Engineer: The target is the UPF0173 metal-dependent hydrolase TM1040_1920 from Ruegeria sp.

Target sequence: MKLIWLGHGGFRLETGETTLLIDPWLTGNPMLEDSQHDAATQGATHILLTHAHFDHVADVLELAKHLSVPIVGQYDLMGYWGETEGVQTVGFNKGGTVTVGDTRVSMVPASHSNTFSTRDGLRTAGSEVGYMIRAEGKTLYVSGDTDIMADMDWMGDYYKPEIGILSAGGHFTMDMKAAAYAAQRYFAFKTVIPCHYRTFPLLEQSAQDLIDGLPGVNVIEPQIMKDIEL

Starting minibinder sequence: GHNATAEEVSRASEEISRRLAKLGYPWPPSEIEVHILLLWLGVEENGHPNEKQRENVAFQLRKFGFSEEETQEILQIFVEVVYKYAQ

This is the structural model for those sequences.
Amino acid sequence: MKLIWLGHGGFRLETGETTLLIDPWLTGNPMLEDSQHDAATQGATHILLTHAHFDHVADVLELAKHLSVPIVGQYDLMGYWGETEGVQTVGFNKGGTVTVGDTRVSMVPASHSNTFSTRDGLRTAGSEVGYMIRAEGKTLYVSGDTDIMADMDWMGDYYKPEIGILSAGGHFTMDMKAAAYAAQRYFAFKTVIPCHYRTFPLLEQSAQDLIDGLPGVNVIEPQIMKDIEL
Amino acid sequence: GHNATAEEVSRASEEISRRLAKLGYPWPPSEIEVHILLLWLGVEENGHPNEKQRENVAFQLRKFGFSEEETQEILQIFVEVVYKYAQ
């Protein structure tokens, strides 16, 4: 399967006949050139959303409409958008597992916040989440934006993910040292891919602290729009 | 340019939030931070955000359902406050 970083918290995952866009931020993303938008979204079959903060949700509704593909995410937000925006949705909750094309996606805890901006102020978007994605005999943990959590102990033991895609940029999320601690303590990753970093100067600019904290783990610093074979 | 610090972003976000609230736009500082960071990436030597980042923020404001007039009013507040802190 192939993973492609779209910048910040956004990814394209290609597996079998399924292409997931995870937290796609395209328009206004400082890491992604406008000329790259078509290649980033071409052939997408589903959108997967961890939470509705602007830097994760910015293009989701327009992409769902333009591509005619469903949005997979938190039950309350998916219900709301299905009704108000007329988009196709697959809504479920933490503890649940759904089939998403060639994948099985389990919704797991995250510790962050989850609001959706409107002209009339903030609306709650339900609870923020992470995902365990089972594809091609492997389990990928997509943390979404999160702190270190006690729940990571049972998540690591129960799901045994081999690959961790971790928001490790600091300020909004775990920094690189905190992500290394969580990965080492709660999981047995063979591969770790940091995200949600380099976007702004005040975020982490290097994964070196993550690399140093995870000896023996294949830490891959992603490059924008470059294929990672998983 | 001028790299934003966490303290500068916090102060700018609080100031913008207060100004928006007076105009009837109830946005807390937490919803303003990413927009400030985007504008600040475009700050030039003279302290002003460039046209590209101003248009990106304007585009997002219109997507939230603001009219063109409302968008320009809100954007002007963002630009003024970022300029103040990016000196």

Analyst: All structures and outcomes here are model predictions, untested by experiment.

Engineer: What's the binding verdict on Val34→Glu + Gln60→Arg in the binder?

Analyst: Favorable: stronger predicted binding. In helix 2, Glu34 trades valine's contact with target Phe54 for Asp55 and Phe200, despite sharing Asp55's charge. In helix 3, Arg60 still touches target Phe54 but loses glutamine's hydrogen bond to the Thr27 backbone. These contacts don't readily explain the gain. This design becomes the incumbent, the base for further edits.

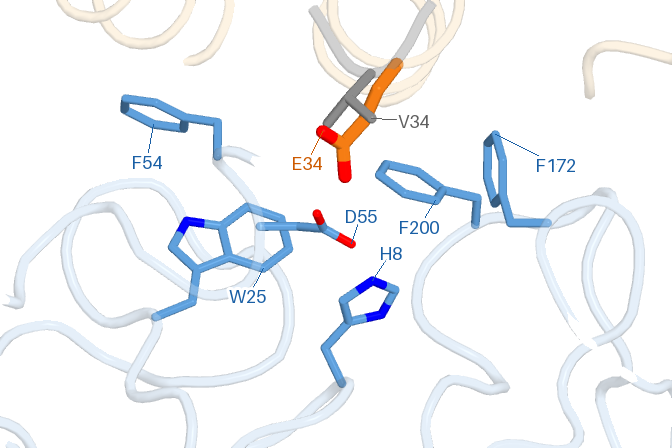
Val34→Glu, with the old side chain gray, the new one orange, and target residues including Phe54, Asp55 and Phe200 blue. Dashes in these pictures mark polar contacts in a single prediction; the description keeps to bonds found in a majority of the models.

Engineer: Is binding worse or better with Pro26→Gln + Phe64→Trp + Glu69→Asp?

Analyst: Worse, as modelled. In helix 3, Trp64 loses phenylalanine's contact with target Phe54, perhaps because the larger ring fits poorly. Loop residue 26 leaves target Asp120, and binder Trp27 and Glu31 lose hydrogen bonds. Position 69 makes no lasting contact either way. The incumbent stays.

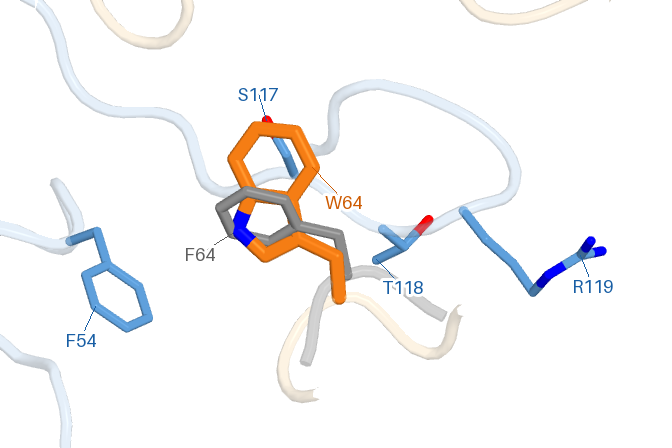
Phe64→Trp beside target Phe54, Ser117, Thr118 and Arg119.

Engineer: Does Ser30→Glu + Arg60→Gln hurt binding?

Analyst: Yes, it is predicted to hurt, so neither edit is kept. Position 30, in helix 2, has no steady partner before or after, and both residues at 60 lie against target Phe54. Binder Glu34 loses target Phe200, but other contacts form, leaving the cause unclear.

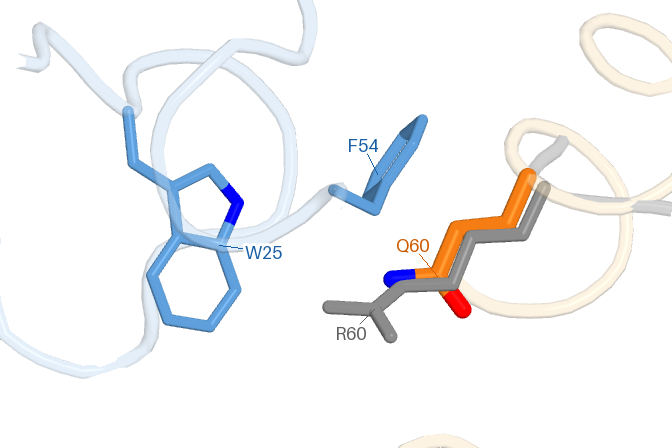
Arg60→Gln with target Trp25 and Phe54.

Engineer: Can you tell me whether binding gets worse or better with Ser30→Glu + Asn56→Ile?

Analyst: Slightly better, the prediction suggests. Glu30 still has no steady partner, and Ile56 in helix 3 rests on target Gly28 as asparagine does. Binder Leu38 gains target Trp25 and Phe200. Added nonpolar packing may help, though neither edit can be credited alone. Both join the incumbent.

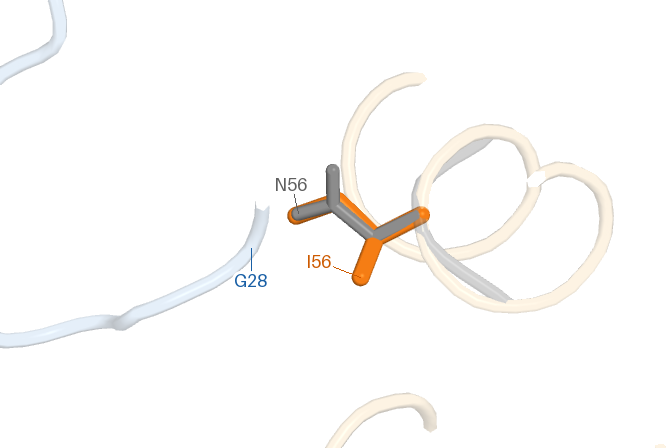
Asn56→Ile next to target Gly28.

Engineer: What's the verdict on Leu37→Tyr + Ile56→Gln + Phe64→Ser?

Analyst: Unfavorable: much weaker predicted binding. Tyr37 in helix 2 loses leucine's contact with target Phe172, and the small Ser64 no longer reaches target Phe54. Gln56 adds a hydrogen bond to the target's Gly28 backbone, which apparently cannot offset the lost hydrophobic packing. All three are dropped.

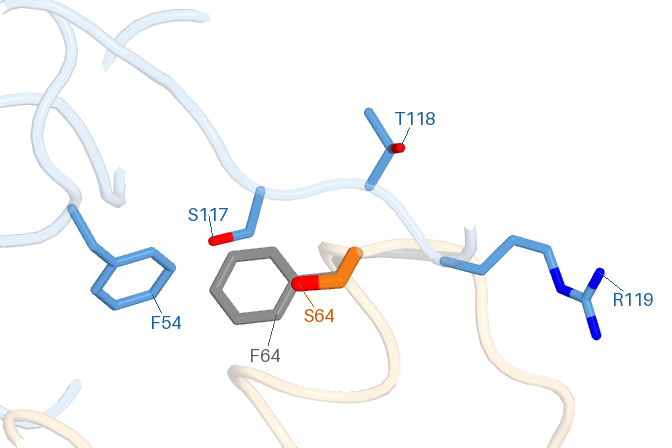
Phe64→Ser with target Phe54, Ser117, Thr118 and Arg119.

Engineer: Is binding worse or better with Leu41→Trp + Phe64→Asn?

Analyst: Far worse in the model, so the incumbent stands. Trp41 in helix 2 retains target Pro30 and Pro201 but loses Phe200. Asn64 gains a hydrogen bond to the target's Ser117 backbone while giving up Phe54 and Thr118. Again, a polar bond seems a poor exchange for packing against aromatic rings.

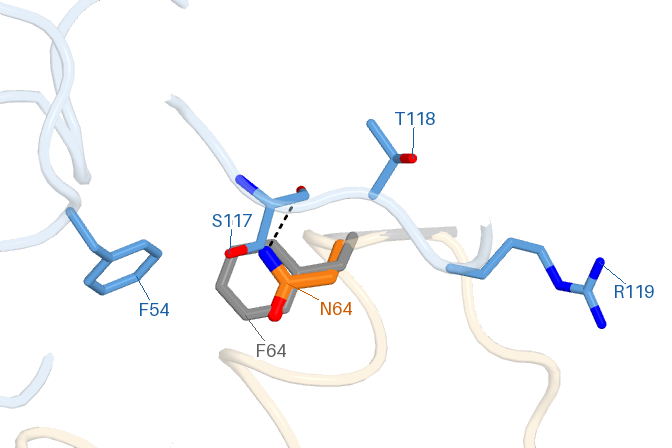
Phe64→Asn shown with target Phe54, Ser117, Thr118 and Arg119.

Engineer: Does Ala6→Leu + Glu31→Gln + Leu41→Val hurt binding?

Analyst: Yes, computed binding suffers. Leu6 in helix 1 settles against target His171 and Leu202, which alanine only grazes. Gln31 in helix 2 swaps a hydrogen bond to target Ser117 for bonds to the Thr118 and Leu122 backbones. The shorter Val41 loses target Pro30 and Pro201. Either loss could outweigh the gains, and nothing is carried forward.

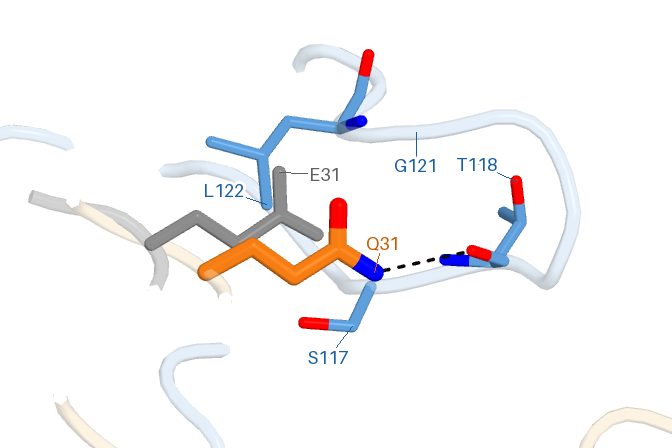
Glu31→Gln among target Ser117, Thr118, Gly121 and Leu122.

Engineer: Can you tell me how binding changes with Pro26→Gln + Pro28→Val + Glu34→Ile?

Analyst: It is expected to get slightly better. In the binder's loop, position 26 moves from target Asp120 to Leu122, while 28 leaves Leu122 for Thr115 and Phe116 and bonds to Ser117 through its backbone. Unlike proline, valine has a backbone NH to donate. Ile34 removes a negative charge beside target Asp55 and adds contacts with Phe54 and Phe172. Binder Glu30 now hydrogen-bonds to target His53. Any of these could contribute, and all three edits enter the incumbent.

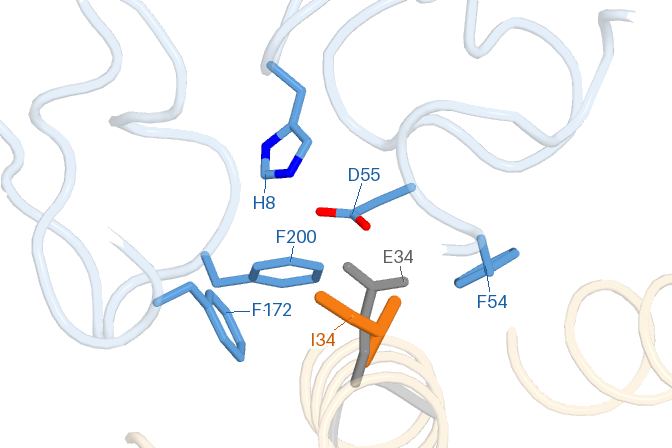
Glu34→Ile with target Phe54, Asp55, Phe172 and Phe200.

Engineer: What's the binding verdict on Tyr25→Trp + Glu30→Gln?

Analyst: Indifferent: no real predicted change, so the incumbent remains. Either ring at loop position 25 only brushes target Arg119. Gln30 removes the like charge near target Asp55 and Asp145 and keeps the hydrogen bond to His53, but loses the one to His112. Those effects may cancel.

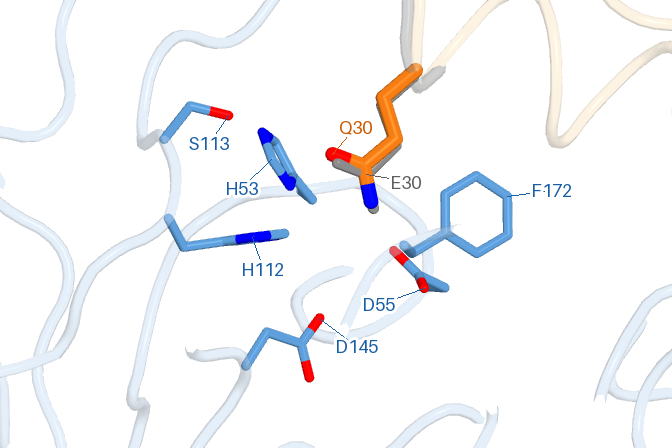
Glu30→Gln near target His53, Asp55, His112 and Asp145.

Engineer: Is binding worse or better with Ala4→Val + Val28→Ala?

Analyst: Far worse, by prediction, and both are discarded. Position 4, near the binder's N-terminus, hardly reaches target Leu202 either way. Ala28 loses valine's contacts with target Thr115, Phe116 and Ser117, and binder Gln26 and Glu30 lose contacts too. This suggests that valine's branched side chain anchors the loop, although the edit isn't isolated.

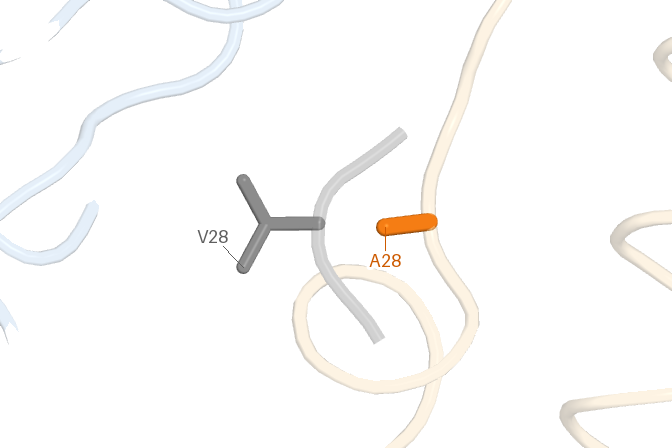
Val28→Ala, with the old binder laid onto the new pose and no target residue drawn.

Engineer: Does His35→Leu hurt binding?

Analyst: No, it is predicted to help. Both side chains meet target Phe54 from helix 2, but nonpolar leucine plausibly suits that ring better. Binder Trp27 also gains a hydrogen bond to target Ser117, and binder Glu31 gains one to the target's Phe54 backbone. Leu35 joins the incumbent.

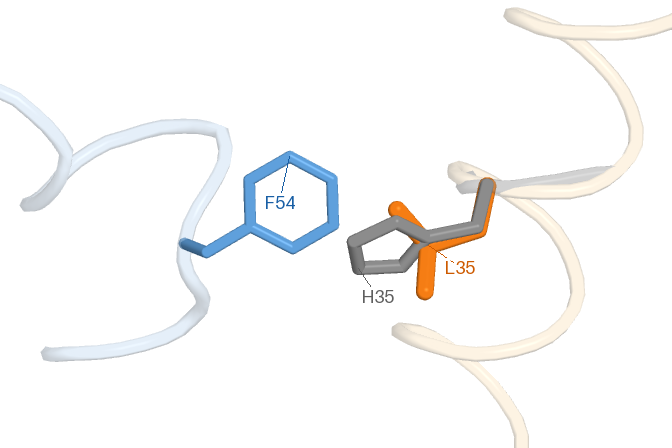
His35→Leu against target Phe54.

Engineer: Can you tell me whether binding gets worse or better with Asn3→Pro?

Analyst: Most likely neither, according to the model. Asn3, in the binder's N-terminal loop, lies against target Pro201, whereas proline only skims it. That contact seems to matter little, and the incumbent keeps asparagine.

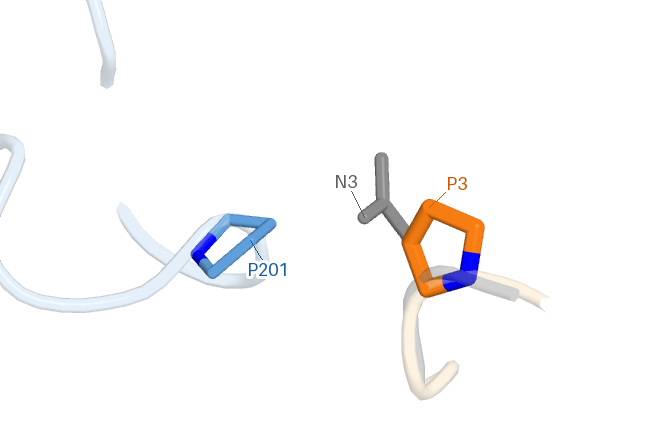
Asn3→Pro near target Pro201.

Engineer: What's the verdict on Thr5→Trp?

Analyst: Unfavorable: weaker computed binding. Threonine, in that same loop, scarcely meets target Leu202, while tryptophan rests on Pro201. Binder His2 gains backbone hydrogen bonds, but binder Asn3, Arg60 and Phe64 lose contacts. The bulky ring may disturb how the binder sits. Thr5 stays.

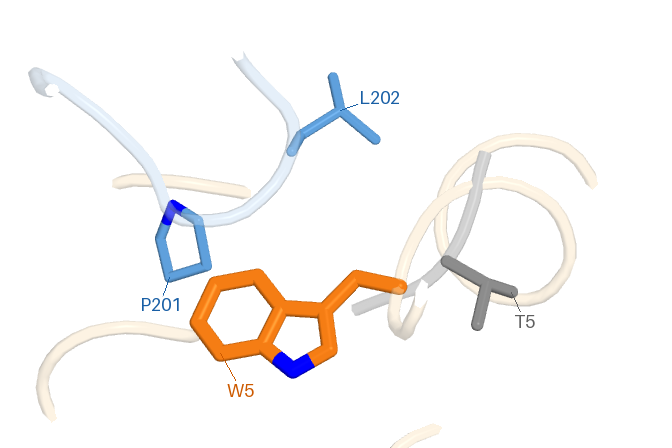
Thr5→Trp with target Pro201 and Leu202.

Engineer: Is binding worse or better with Arg60→Tyr?

Analyst: Neither; predicted binding is about the same. Tyrosine preserves the packing against target Phe54 and Ala58, and replaces arginine's hydrogen bond to the Ala58 backbone with bonds to target Trp25 and the Thr27 backbone. It looks like an even trade, and the incumbent is unchanged.

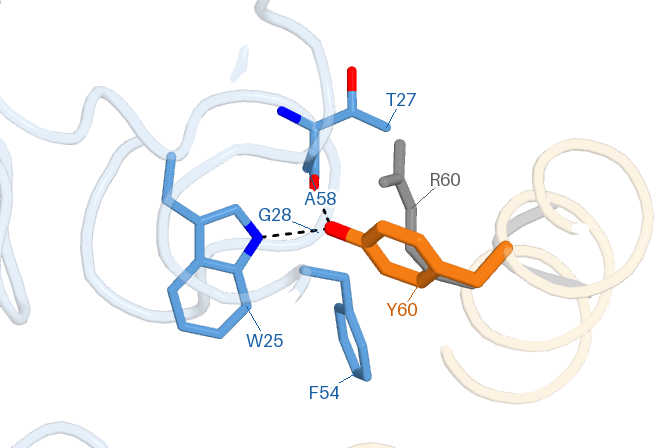
Arg60→Tyr among target Trp25, Thr27, Phe54 and Ala58.

Engineer: Does Ile34→Leu + Leu35→Gly + Leu37→Met hurt binding?

Analyst: Yes, it hurts modelled binding, so none is kept. Leu34 loses target Phe172, and Gly35 has no side chain to cover target Phe54. Glycine may also loosen helix 2. Met37 retains leucine's partners, making the other two edits likelier causes.

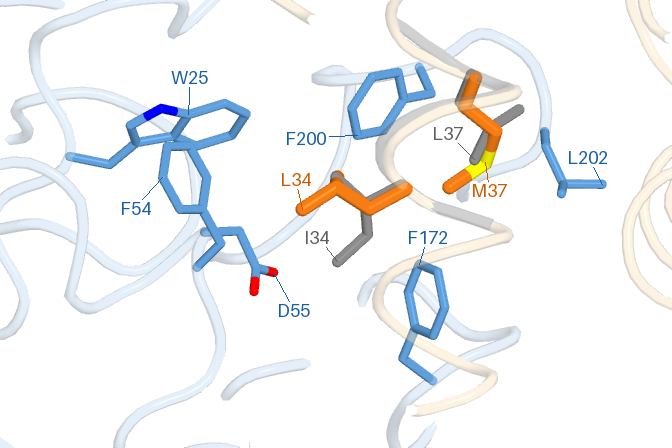
Ile34→Leu + Leu37→Met with target Phe54, Phe172, Phe200 and Leu202.

Engineer: Can you tell me whether binding gets worse or better with Arg60→Gln alone?

Analyst: Slightly better, the model suggests, and it enters the incumbent. Gln60 keeps target Phe54 but loses Ala58, while binder Glu31 gains target His53. The contacts don't clearly explain the improvement. The same edit ranks worse alongside Ser30→Glu in an earlier design, so its effect may depend on the surrounding residues.

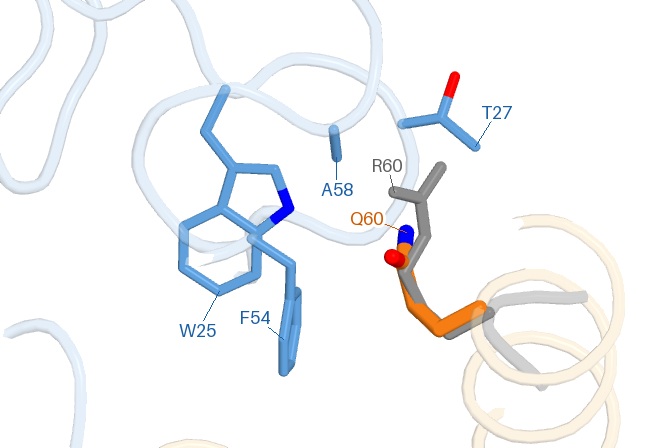
Arg60→Gln with target Trp25, Thr27, Phe54 and Ala58.

Engineer: What's the binding verdict on Leu37→Trp + Phe66→Tyr?

Analyst: Unfavorable: far weaker predicted binding. Trp37 gains target Pro201 but loses Phe172, the same contact Tyr37 gives up. Loop residue 66 lies against target Arg119 with either ring. A poor fit at 37 is the likelier cause, and the incumbent holds.

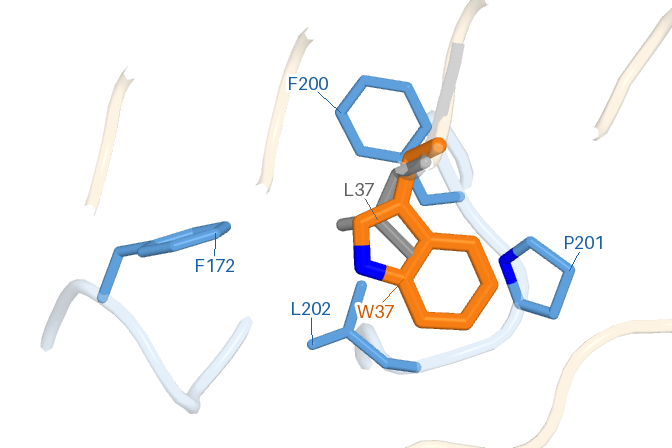
Leu37→Trp with target Phe172, Phe200, Pro201 and Leu202.

Engineer: Which design is best overall?

Analyst: The current incumbent: GHNATAEEVSRASEEISRRLAKLGYQWVPEEIEILILLLWLGVEENGHPNEKQREIVAFQLRKFGFSEEETQEILQIFVEVVYKYAQ

It carries Pro26→Gln + Pro28→Val + Ser30→Glu + Val34→Ile + His35→Leu + Asn56→Ile, with position 60 back at its starting glutamine. It ranks far above the start in predicted binding, and its interface is modelled with confidence.

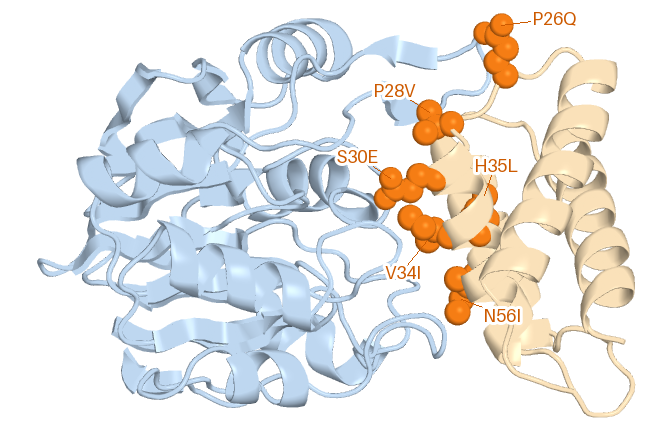
The whole final complex, with the target pale blue, the binder pale orange, and side chains that differ from the start as orange spheres.

Engineer: What does this target want from a binder?

Analyst: The predictions favor an aliphatic face on helix 2, where binder Ile34, Leu35, Leu37, Leu38 and Leu41 cover a patch built around target Phe54, Phe172 and Phe200. Leu35 has the cleanest support, since its gain comes from a single edit. They also favor binder Phe64 against target Phe54, and the branched Val28 against the target strand from Thr115 to Ser117.

Polar contacts surround that core. Binder Glu30, Glu31 and Glu33 hydrogen-bond to target His112, Ser117 and His171 respectively, while binder Lys63 and Glu70 form salt bridges with target Glu62 and Arg119. Binder position 60 is fairly tolerant, with a slight preference for glutamine in the final setting.

The predictions disfavor large aromatics at binder positions 5, 37 and 41, shrinking 28, 35 or 41, and replacing Phe64 with tryptophan or a small polar residue. Except at position 5, those warnings come from combined edits and remain inferences. Across these designs, new hydrogen bonds seem not to repay lost hydrophobic packing.